# Mutations in a nanobody designed against a lasso peptide B2 protein

The target is the lasso peptide biosynthesis B2 protein from Solirubrobacterales, possibly a single domain of it. The site combines hydrophobic strand and helix surfaces with neighbouring loops, and includes several charged residues. The binder is a 117-residue nanobody.

Target sequence: MRRRPEIADARAAWWTWRAVRDVRAQLRAGAVRDVRVPAPPAVPERAGRAVRLILRRESPSCFERSLVLQRWLAAQGQPVDLIVGTEGGARGNFTAHAWLDGESQPDGHRYVEMLRLAP

Starting nanobody: QVQLQESGGGLVEAGGSLRLSCLGSGLEYNLLAMGWFRQAPGKEREFVASIDVSTGTTNYADSVKGRFTISRDNAKNTVYLQMSSLKPEDTAVYYCAGLFSGMFLVWGQGTQVTVSS

Predicted starting complex, target first:
Amino acid sequence: MRRRPEIADARAAWWTWRAVRDVRAQLRAGAVRDVRVPAPPAVPERAGRAVRLILRRESPSCFERSLVLQRWLAAQGQPVDLIVGTEGGARGNFTAHAWLDGESQPDGHRYVEMLRLAP
Amino acid sequence: QVQLQESGGGLVEAGGSLRLSCLGSGLEYNLLAMGWFRQAPGKEREFVASIDVSTGTTNYADSVKGRFTISRDNAKNTVYLQMSSLKPEDTAVYYCAGLFSGMFLVWGQGTQVTVSS
Repeated sequence: MRRRPEIADARAAWWTWRAVRDVRAQLRAGAVRDVRVPAPPAVPERAGRAVRLILRRESPSCFERSLVLQRWLAAQGQPVDLIVGTEGGARGNFTAHAWLDGESQPDGHRYVEMLRLAP
Repeated sequence: QVQLQESGGGLVEAGGSLRLSCLGSGLEYNLLAMGWFRQAPGKEREFVASIDVSTGTTNYADSVKGRFTISRDNAKNTVYLQMSSLKPEDTAVYYCAGLFSGMFLVWGQGTQVTVSS
């Protein structure tokens, strides 16, 4: 049965908003690898535009964003690993970053993978 | 409060072996990985090896693959770097690091490794 695009986008947006908050709360409570991202609704892949919009608006940490997006993509049949790594940068400027396998890195950063989390 | 202390550095002839240790204290549930970095004089600090604290999966810089082995003893909160077939270009201060889910690294103070030709 075909559903109206606005409804699917709204459901995906609502889910994303809740998922960011749920993940954030679990991380504050000390969860790490046992973070459970709530299951997304059964909506078409196109609703991913709403997921990405809410992620930009909610300004999650890179780890929070990657966890939520990983769960969404897995539900769309596109499982990808979450990668955590660091810049191989100058003295005292080391930062950690989280991203999904295959994402382009902005600013030409050369991150070195330290670990990989399957969906 | 997380603290990391490296030991085992020293002077070794090329072709020799050395084992570094990193003792961790105050490690929290949110620790994702531990690893080794190194910094030679006048160079940027570079990644050497890491180990996932949950699965034990390791990752290595290309320059050390086949020569260095990272391992962990969870019971002692200790990470090791076994270095073999050492070369003068391995001369550096070696740093232990802990990677946390808050996307930050905690560093040890470093231990000097010097490989003479």

Numbering runs sequentially along each chain and follows no antibody scheme. Every structure and effect reported here is computed, and none is measured.

Initially, the binder's CDR1 lies by target Gly30, Val32 and Arg33, while CDR2 meets Arg33, Glu113 and Met114. CDR3 covers a largely nonpolar patch around target Phe63 and Val84, and the framework reaches Thr86 and Phe94. Each design mutates the incumbent, the best binder so far, and is compared with it.

## D52S and S101R

Given D52S and S101R, predicted binding drops. In CDR2, Asp52 forms a salt bridge with target Arg33, whereas Ser52 only grazes target Leu115. In CDR3, Ser101 brushes target Val32 and Phe63, while Arg101 reaches Leu27, packing against it and hydrogen bonding to its backbone. Either the lost ion pair or a long, charged side chain near hydrophobic residues could be responsible. The starting design remains the incumbent.

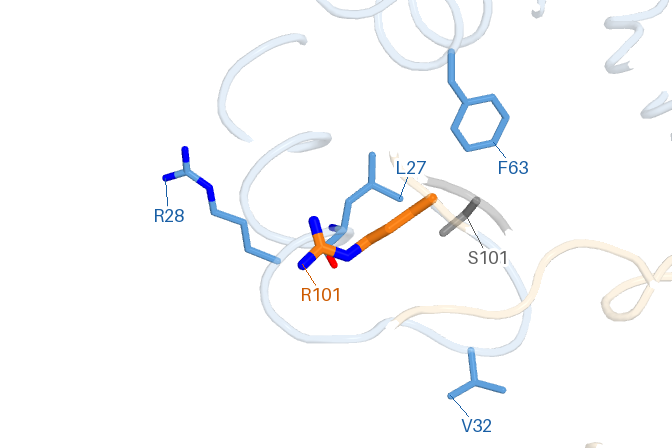
S101R near target Leu27, Arg28, Val32 and Phe63, with the old side chain gray, the new one orange and target residues blue. Dashes in these pictures mark polar contacts in a single prediction; the description keeps to bonds found in a majority of the models.

## S54E, S101A and F104N

When S54E, S101A and F104N are applied, modelled binding stays about level. Glu54 in CDR2 keeps serine's packing on target Arg33 and adds a salt bridge. Ala101 rests on target Phe63, and Asn104 in CDR3 skims target Ala96 as phenylalanine did. The added contacts bring no net gain, and none of the mutations is kept.

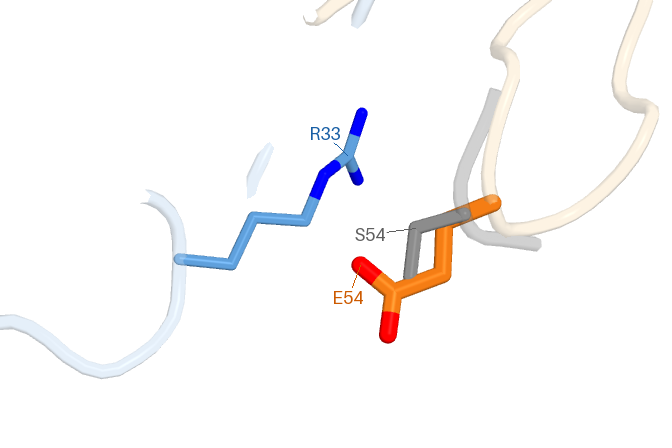
S54E beside target Arg33.

## N30S and S101A

For the N30S and S101A variant, predicted binding is essentially unchanged. Position 30 in CDR1 is marginal to target Val32 as either asparagine or serine. Ala101 now packs on Val32, a reasonable partner for a methyl group, but the incumbent stands.

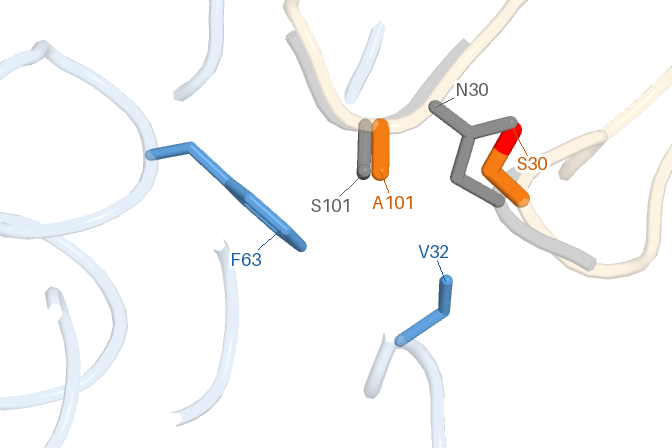
S101A and N30S, shown with target Val32 and Phe63.

## S50R and S101A

S50R with S101A seems to matter little for predicted binding. Ser50 in CDR2 packs on target Met114 and hydrogen bonds to its backbone. Arg50 retains the packing, moves the backbone bond to target Glu113, and both packs and pairs with that acidic side chain. Framework Phe37 gains target Val112, while Ala101 has no stable contact. One polar anchor may simply replace another. Neither mutation is retained.

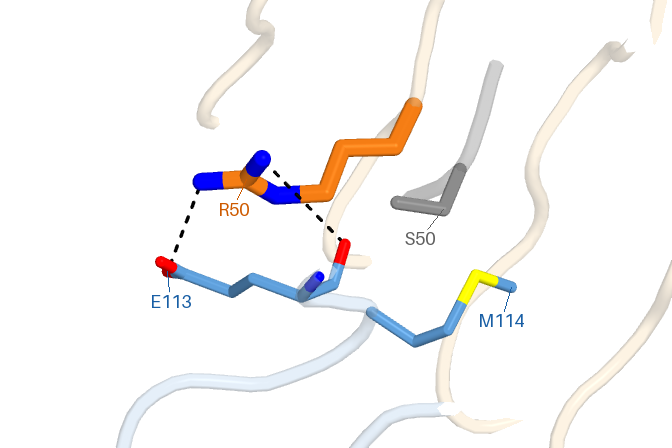
S50R beside target Glu113 and Met114.

## Y29W, S54W and L99M

Given Y29W, S54W and L99M, computed binding stays roughly level. In CDR1, Trp29 loosens the packing that tyrosine made on target Gly30, while Trp54 lies against target Arg33 as serine did. In CDR3, Met99 keeps leucine's contacts with target Val84 and Met114 but exchanges Leu115 for Gly85 and Ala96. Binder Leu32 loses its backbone hydrogen bond to Arg33. The extra bulk yields no evident benefit, and the incumbent is unchanged.

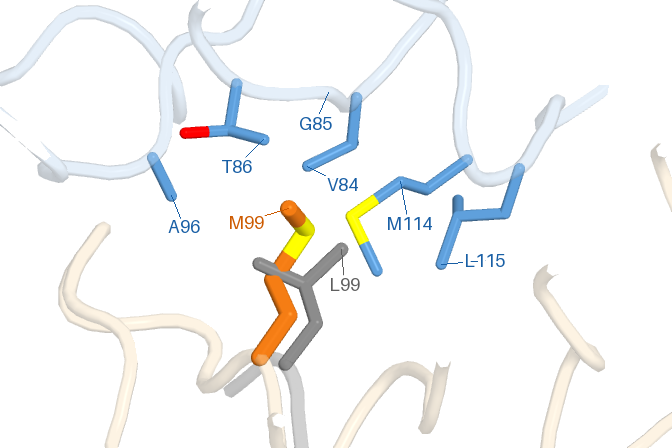
L99M among target Val84, Gly85, Thr86, Ala96, Met114 and Leu115.

## S101A and F104D

When S101A and F104D are applied, binding is expected to weaken. Ala101 packs on target Val32, and Asp104 loses phenylalanine's faint contact with target Ala96. Because S101A appears in several level designs, suspicion falls on F104D. Asparagine was tolerated here, so the negative charge may matter more than the missing ring. The pair is dropped.

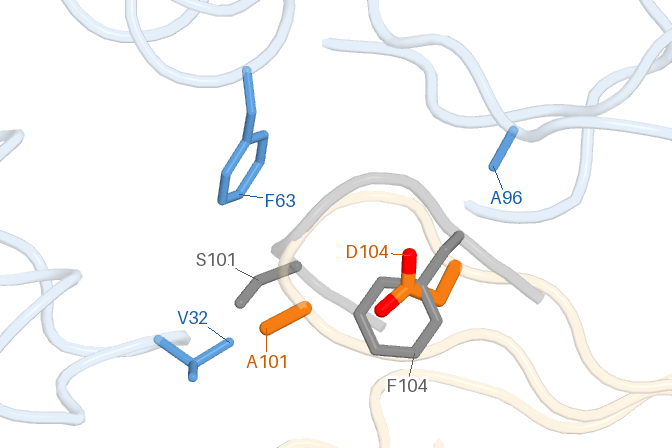
S101A and F104D, shown with target Val32, Phe63 and Ala96.

## Y29P and S101A

For the Y29P and S101A variant, modelled binding persists at about the same level. Pro29 gives up tyrosine's contact with target Gly30, and Ala101 again meets target Val32. The aromatic ring at position 29 appears dispensable. The incumbent stays.

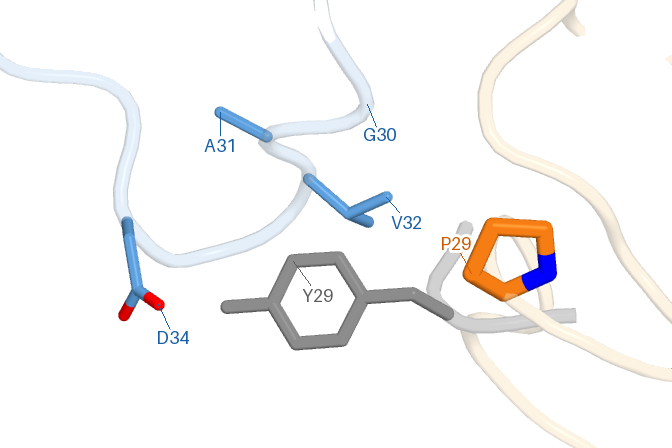
Y29P near target Gly30, Ala31, Val32 and Asp34.

## L32Y, M103Y and F104W

L32Y, M103Y and F104W together seem to hurt predicted binding. In CDR1, Tyr32 preserves leucine's packing on target Val32 and Leu115, adds Arg33, and hydrogen bonds to the Val32 and Arg33 backbone. Binder Asp52 also gains Leu115, but Trp104 finds no lasting partner.

The largest change is in CDR3, where Met103 packs against target Cys62, Phe63, Val84, Ala96, His97 and Ala98. Tyr103 keeps only Phe63 and picks up Leu27. A rigid ring plausibly fits this pocket less well than flexible methionine, although that mutation is not isolated. All three are discarded.

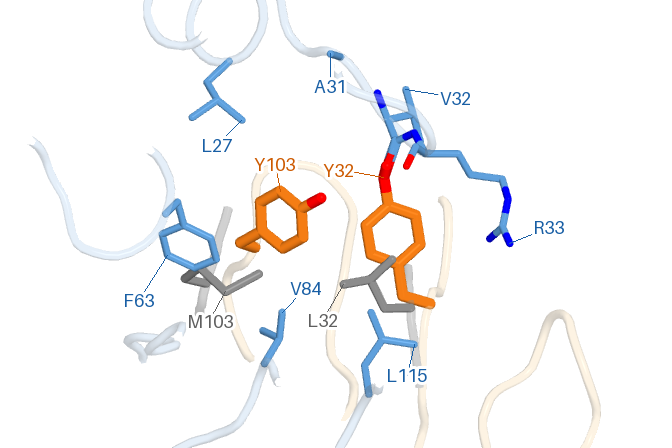
M103Y and L32Y near target Leu27, Val32, Arg33, Phe63, Val84 and Leu115, with the old binder laid onto the new pose.

## Y29P and S54D

Given Y29P and S54D, predicted binding holds about steady. Pro29 leaves target Gly30 and only brushes Val32. Asp54 packs on target Arg33 without forming a salt bridge. As with Glu54, an acid near this arginine brings no apparent advantage, and the incumbent remains.

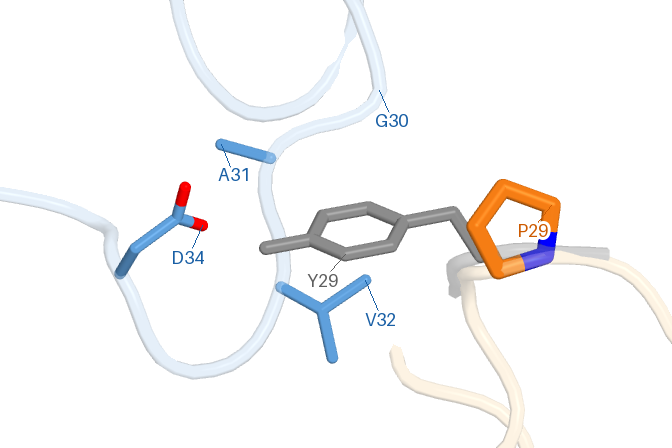
Y29P, shown with target Gly30, Ala31, Val32 and Asp34.

## Y29M, L32F and S50Q

When Y29M, L32F and S50Q are applied, binding is expected to weaken sharply. The mutations alter Tyr29 at target Gly30, Leu32 at target Val32 and Leu115, and Ser50 at target Met114. No reliable bound arrangement emerges, so contacts cannot explain the decline. The design is set aside.

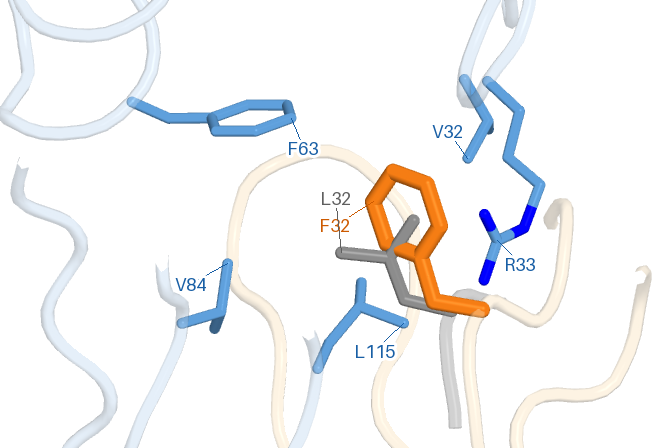
L32F, shown with target Val32, Arg33, Phe63, Val84 and Leu115.

## Y29S and L105T

For the Y29S and L105T variant, predicted binding improves greatly. Ser29 replaces tyrosine's packing on target Gly30 with a hydrogen bond to its backbone. In CDR3, Thr105 trades leucine's packing on target Thr86 and Met114 for a hydrogen bond to the Phe94 backbone.

Framework Arg45 moves from target Phe94 to Gly88, which Trp107 also reaches, and Glu44 leaves target Gly89. Binder Asp52 gains target Leu115, while Leu32 loses its backbone bond to Arg33. Small hydroxyl side chains may suit these exposed loop backbones and let the binder settle differently, but the two effects cannot be separated. This design becomes the incumbent.

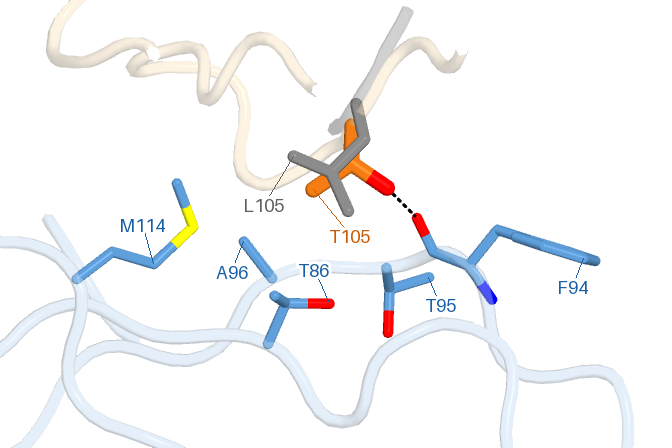
L105T among target Thr86, Phe94, Thr95, Ala96 and Met114.

## L31Q and M103E

L31Q with M103E seems to hurt predicted binding severely. Gln31 in CDR1 loses leucine's slight contact with target Val32. Glu103 keeps the incumbent's main-chain hydrogen bond with target Ala96 and bonds to Ser61, but of methionine's packing partners only Phe63 remains. Binder Ser29 and Ser101 also lose their holds on target Gly30 and Phe63, despite new packing by Phe37, Leu99 and Thr105. A carboxylate is probably a poor occupant of this largely nonpolar pocket, consistent with the Tyr103 design, which also left it underfilled. Neither mutation is kept.

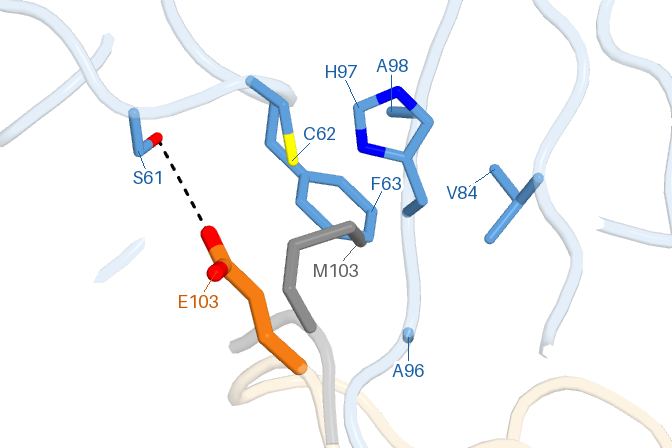
M103E among target Ser61, Cys62, Phe63, Val84, Ala96, His97 and Ala98.

## S54K and S101A

Given S54K and S101A, predicted binding rises. Lys54 preserves the packing on target Arg33 and forms a salt bridge with Asp34, which the acidic substitutions could not offer. Ala101 contacts both target Val32 and Phe63, where serine met only Phe63. Binder Leu32 gains target Arg33 and Thr105 gains Thr86, while Ser29 loses its bond to Gly30. Earlier level results with S101A point toward the lysine, but they come from a different background, so the credit stays with the pair. Both mutations enter the incumbent.

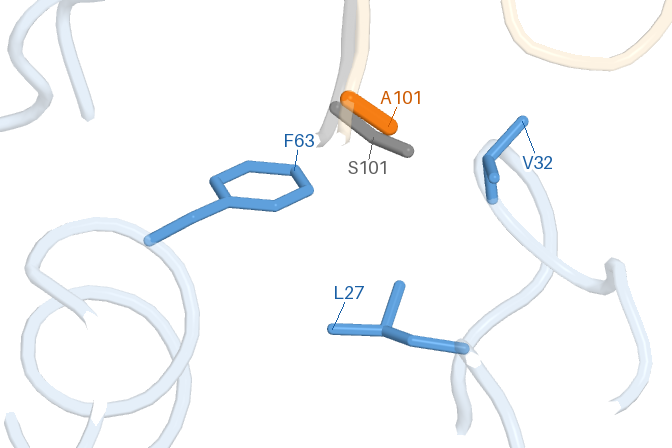
S101A near target Leu27, Val32 and Phe63.

## K54D and F104D

When K54D and F104D are applied, modelled binding weakens greatly. Asp54 loses the salt bridge to target Asp34 and most of its contact with Arg33. Asp104 remains peripheral, near target Ala96. The framework shifts back toward target Gly89 and Phe94, and the contacts of binder Asp52, Thr105 and Trp107 with Leu115, Thr86 and Gly88, respectively, disappear. Asp54 was tolerated earlier, so the decline may reflect removal of the lysine together with the already suspect Asp104. The incumbent stands.

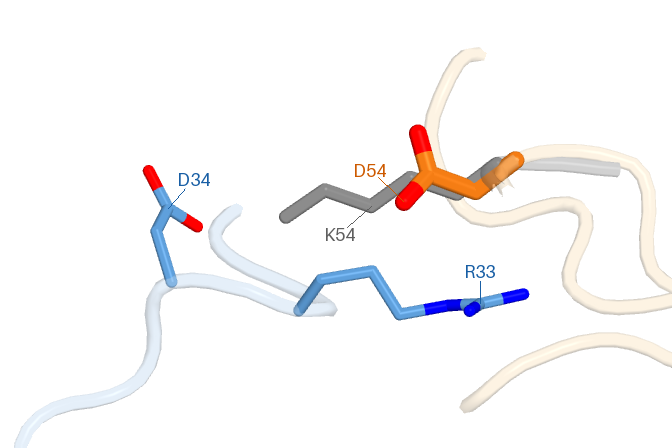
K54D beside target Arg33 and Asp34.

## S29R, N30A and S50L

For the S29R, N30A and S50L variant, predicted binding deteriorates sharply, and the complex cannot be placed with confidence. In the incumbent, Ser29 and Asn30 only skim target Val32, whereas Ser50 bonds to the target Met114 backbone. Leucine's side chain cannot make that bond, and size alone seems an unlikely cause because Arg50 was tolerated. The explanation remains tentative, and the mutations are dropped.

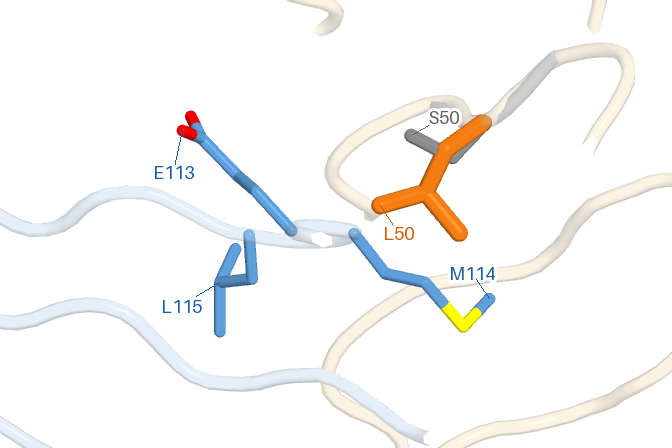
S50L near target Glu113, Met114 and Leu115, with the variant laid onto the earlier design's pose.

## G35F and T105Y

G35F with T105Y seems to hurt predicted binding badly. Gly35 in CDR1 lies just within reach of target Met114, and Thr105 packs on target Thr86 while bonding to the Phe94 backbone. Two aromatic rings could crowd these positions, but no trustworthy pose is available to confirm this. The incumbent is retained.

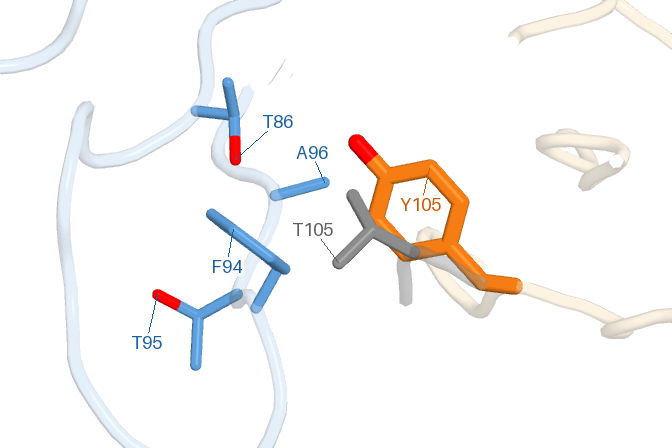
T105Y, shown with target Thr86, Phe94, Thr95 and Ala96.

## E28D, T57S and N59H

Given E28D, T57S and N59H, computed binding rises. Asp28 in CDR1 comes into faint contact with target Arg33, while position 57 in CDR2 stays off the target. His59, also in CDR2, packs on target Glu113 in place of asparagine's hydrogen bond to its backbone.

Around target Arg33, binder Leu31 gains a backbone hydrogen bond and Val53 gains packing, while Leu32 loses contact and Asp52 loses its salt bridge. Binder Leu99 gains target Leu115, and Met103 loses Ala98. These exchanges do not clearly explain the improvement. All three mutations pass into the incumbent.

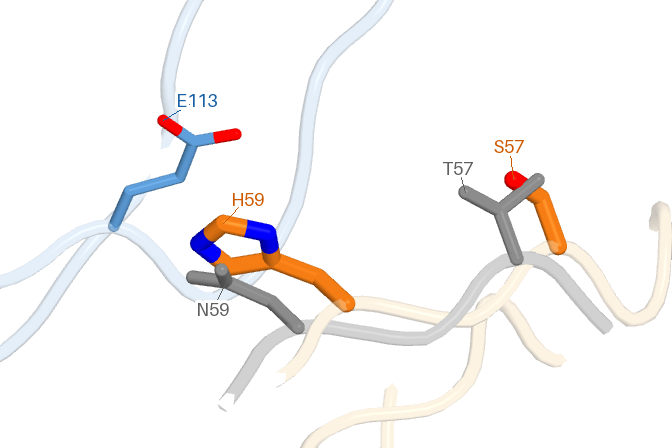
N59H and T57S, shown with target Glu113.

## N30Y and V53I

When N30Y and V53I are applied, predicted binding persists almost unchanged. Where asparagine made only glancing contacts, Tyr30 packs on target Gly30 and Val32 and hydrogen bonds to the Leu27 and Arg28 backbone. In CDR2, Ile53 loosens valine's hold on target Arg33. Binder Leu32 and Asp52 re-engage that arginine as Leu31 releases it, and Leu99 loses target Leu115. Gains and losses may cancel, and neither mutation is adopted.

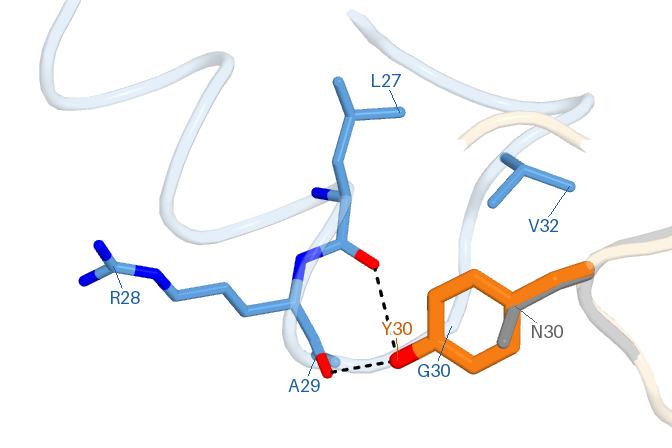
N30Y beside target Leu27, Arg28, Ala29, Gly30 and Val32.

## F104D and T105F

For the F104D and T105F variant, modelled binding deteriorates. Asp104 loses phenylalanine's light contacts with target Phe94, Thr95 and Ala96. Phe105 packs broadly on those residues, Thr86 and Met114, but forfeits threonine's hydrogen bonding to Phe94. Binder His59 gains hydrogen bonds and Phe47 gains target Met114, while Ala33 and Phe37 lose packing. The wider hydrophobic contact may not repay the lost bonds, though Asp104 could also account for the decline. The incumbent stays.

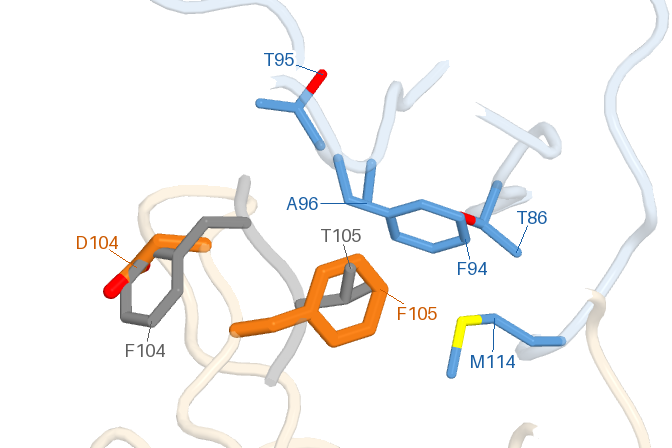
T105F and F104D, shown with target Thr86, Phe94, Thr95, Ala96 and Met114.

## The final design

The best design carries E28D, Y29S, S54K, T57S, N59H, S101A and L105T. It is predicted to bind far better than the starting nanobody, through a confidently modelled interface.

Final sequence: QVQLQESGGGLVEAGGSLRLSCLGSGLDSNLLAMGWFRQAPGKEREFVASIDVKTGSTHYADSVKGRFTISRDNAKNTVYLQMSSLKPEDTAVYYCAGLFAGMFTVWGQGTQVTVSS

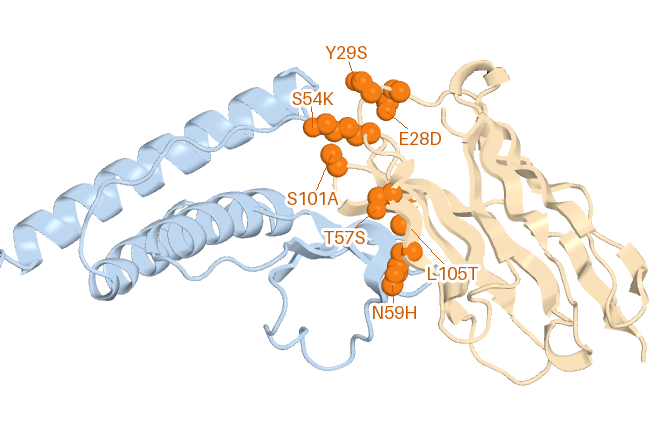
The whole final complex, with the target pale blue, the binder pale orange and side chains that differ from the start as orange spheres.

## What the target wants from a binder

The predictions favor a hydrophobic centre, with binder Met103 filling the pocket around target Cys62, Phe63, Val84, Ala96 and His97. Binder Leu32, Leu99 and the small Ala101 extend this surface over target Val32, Phe63, Met114 and Leu115. Framework Phe37, Arg45, Phe47 and Trp107 cover target Thr86, Gly88, Phe94 and Val112.

Around that centre, they favor polar side chains matched to specific partners: binder Ser50 bonding to the target Met114 backbone, Thr105 to the Phe94 backbone, and Lys54 lying along Arg33 to pair with Asp34. Serine at binder position 29 and histidine at 59 also belong to improved designs, although the hydrogen bond from Ser29 does not persist.

The predictions disfavor aspartate at binder position 104, which accompanies a decline whenever it appears. Designs with tyrosine or glutamate at 103, aromatic rings at 32, 35 or 105, glutamine or leucine at 50, or Ser52 with Arg101 also fare worse. Because these mutations come in combinations, each is a caution and not an established cause.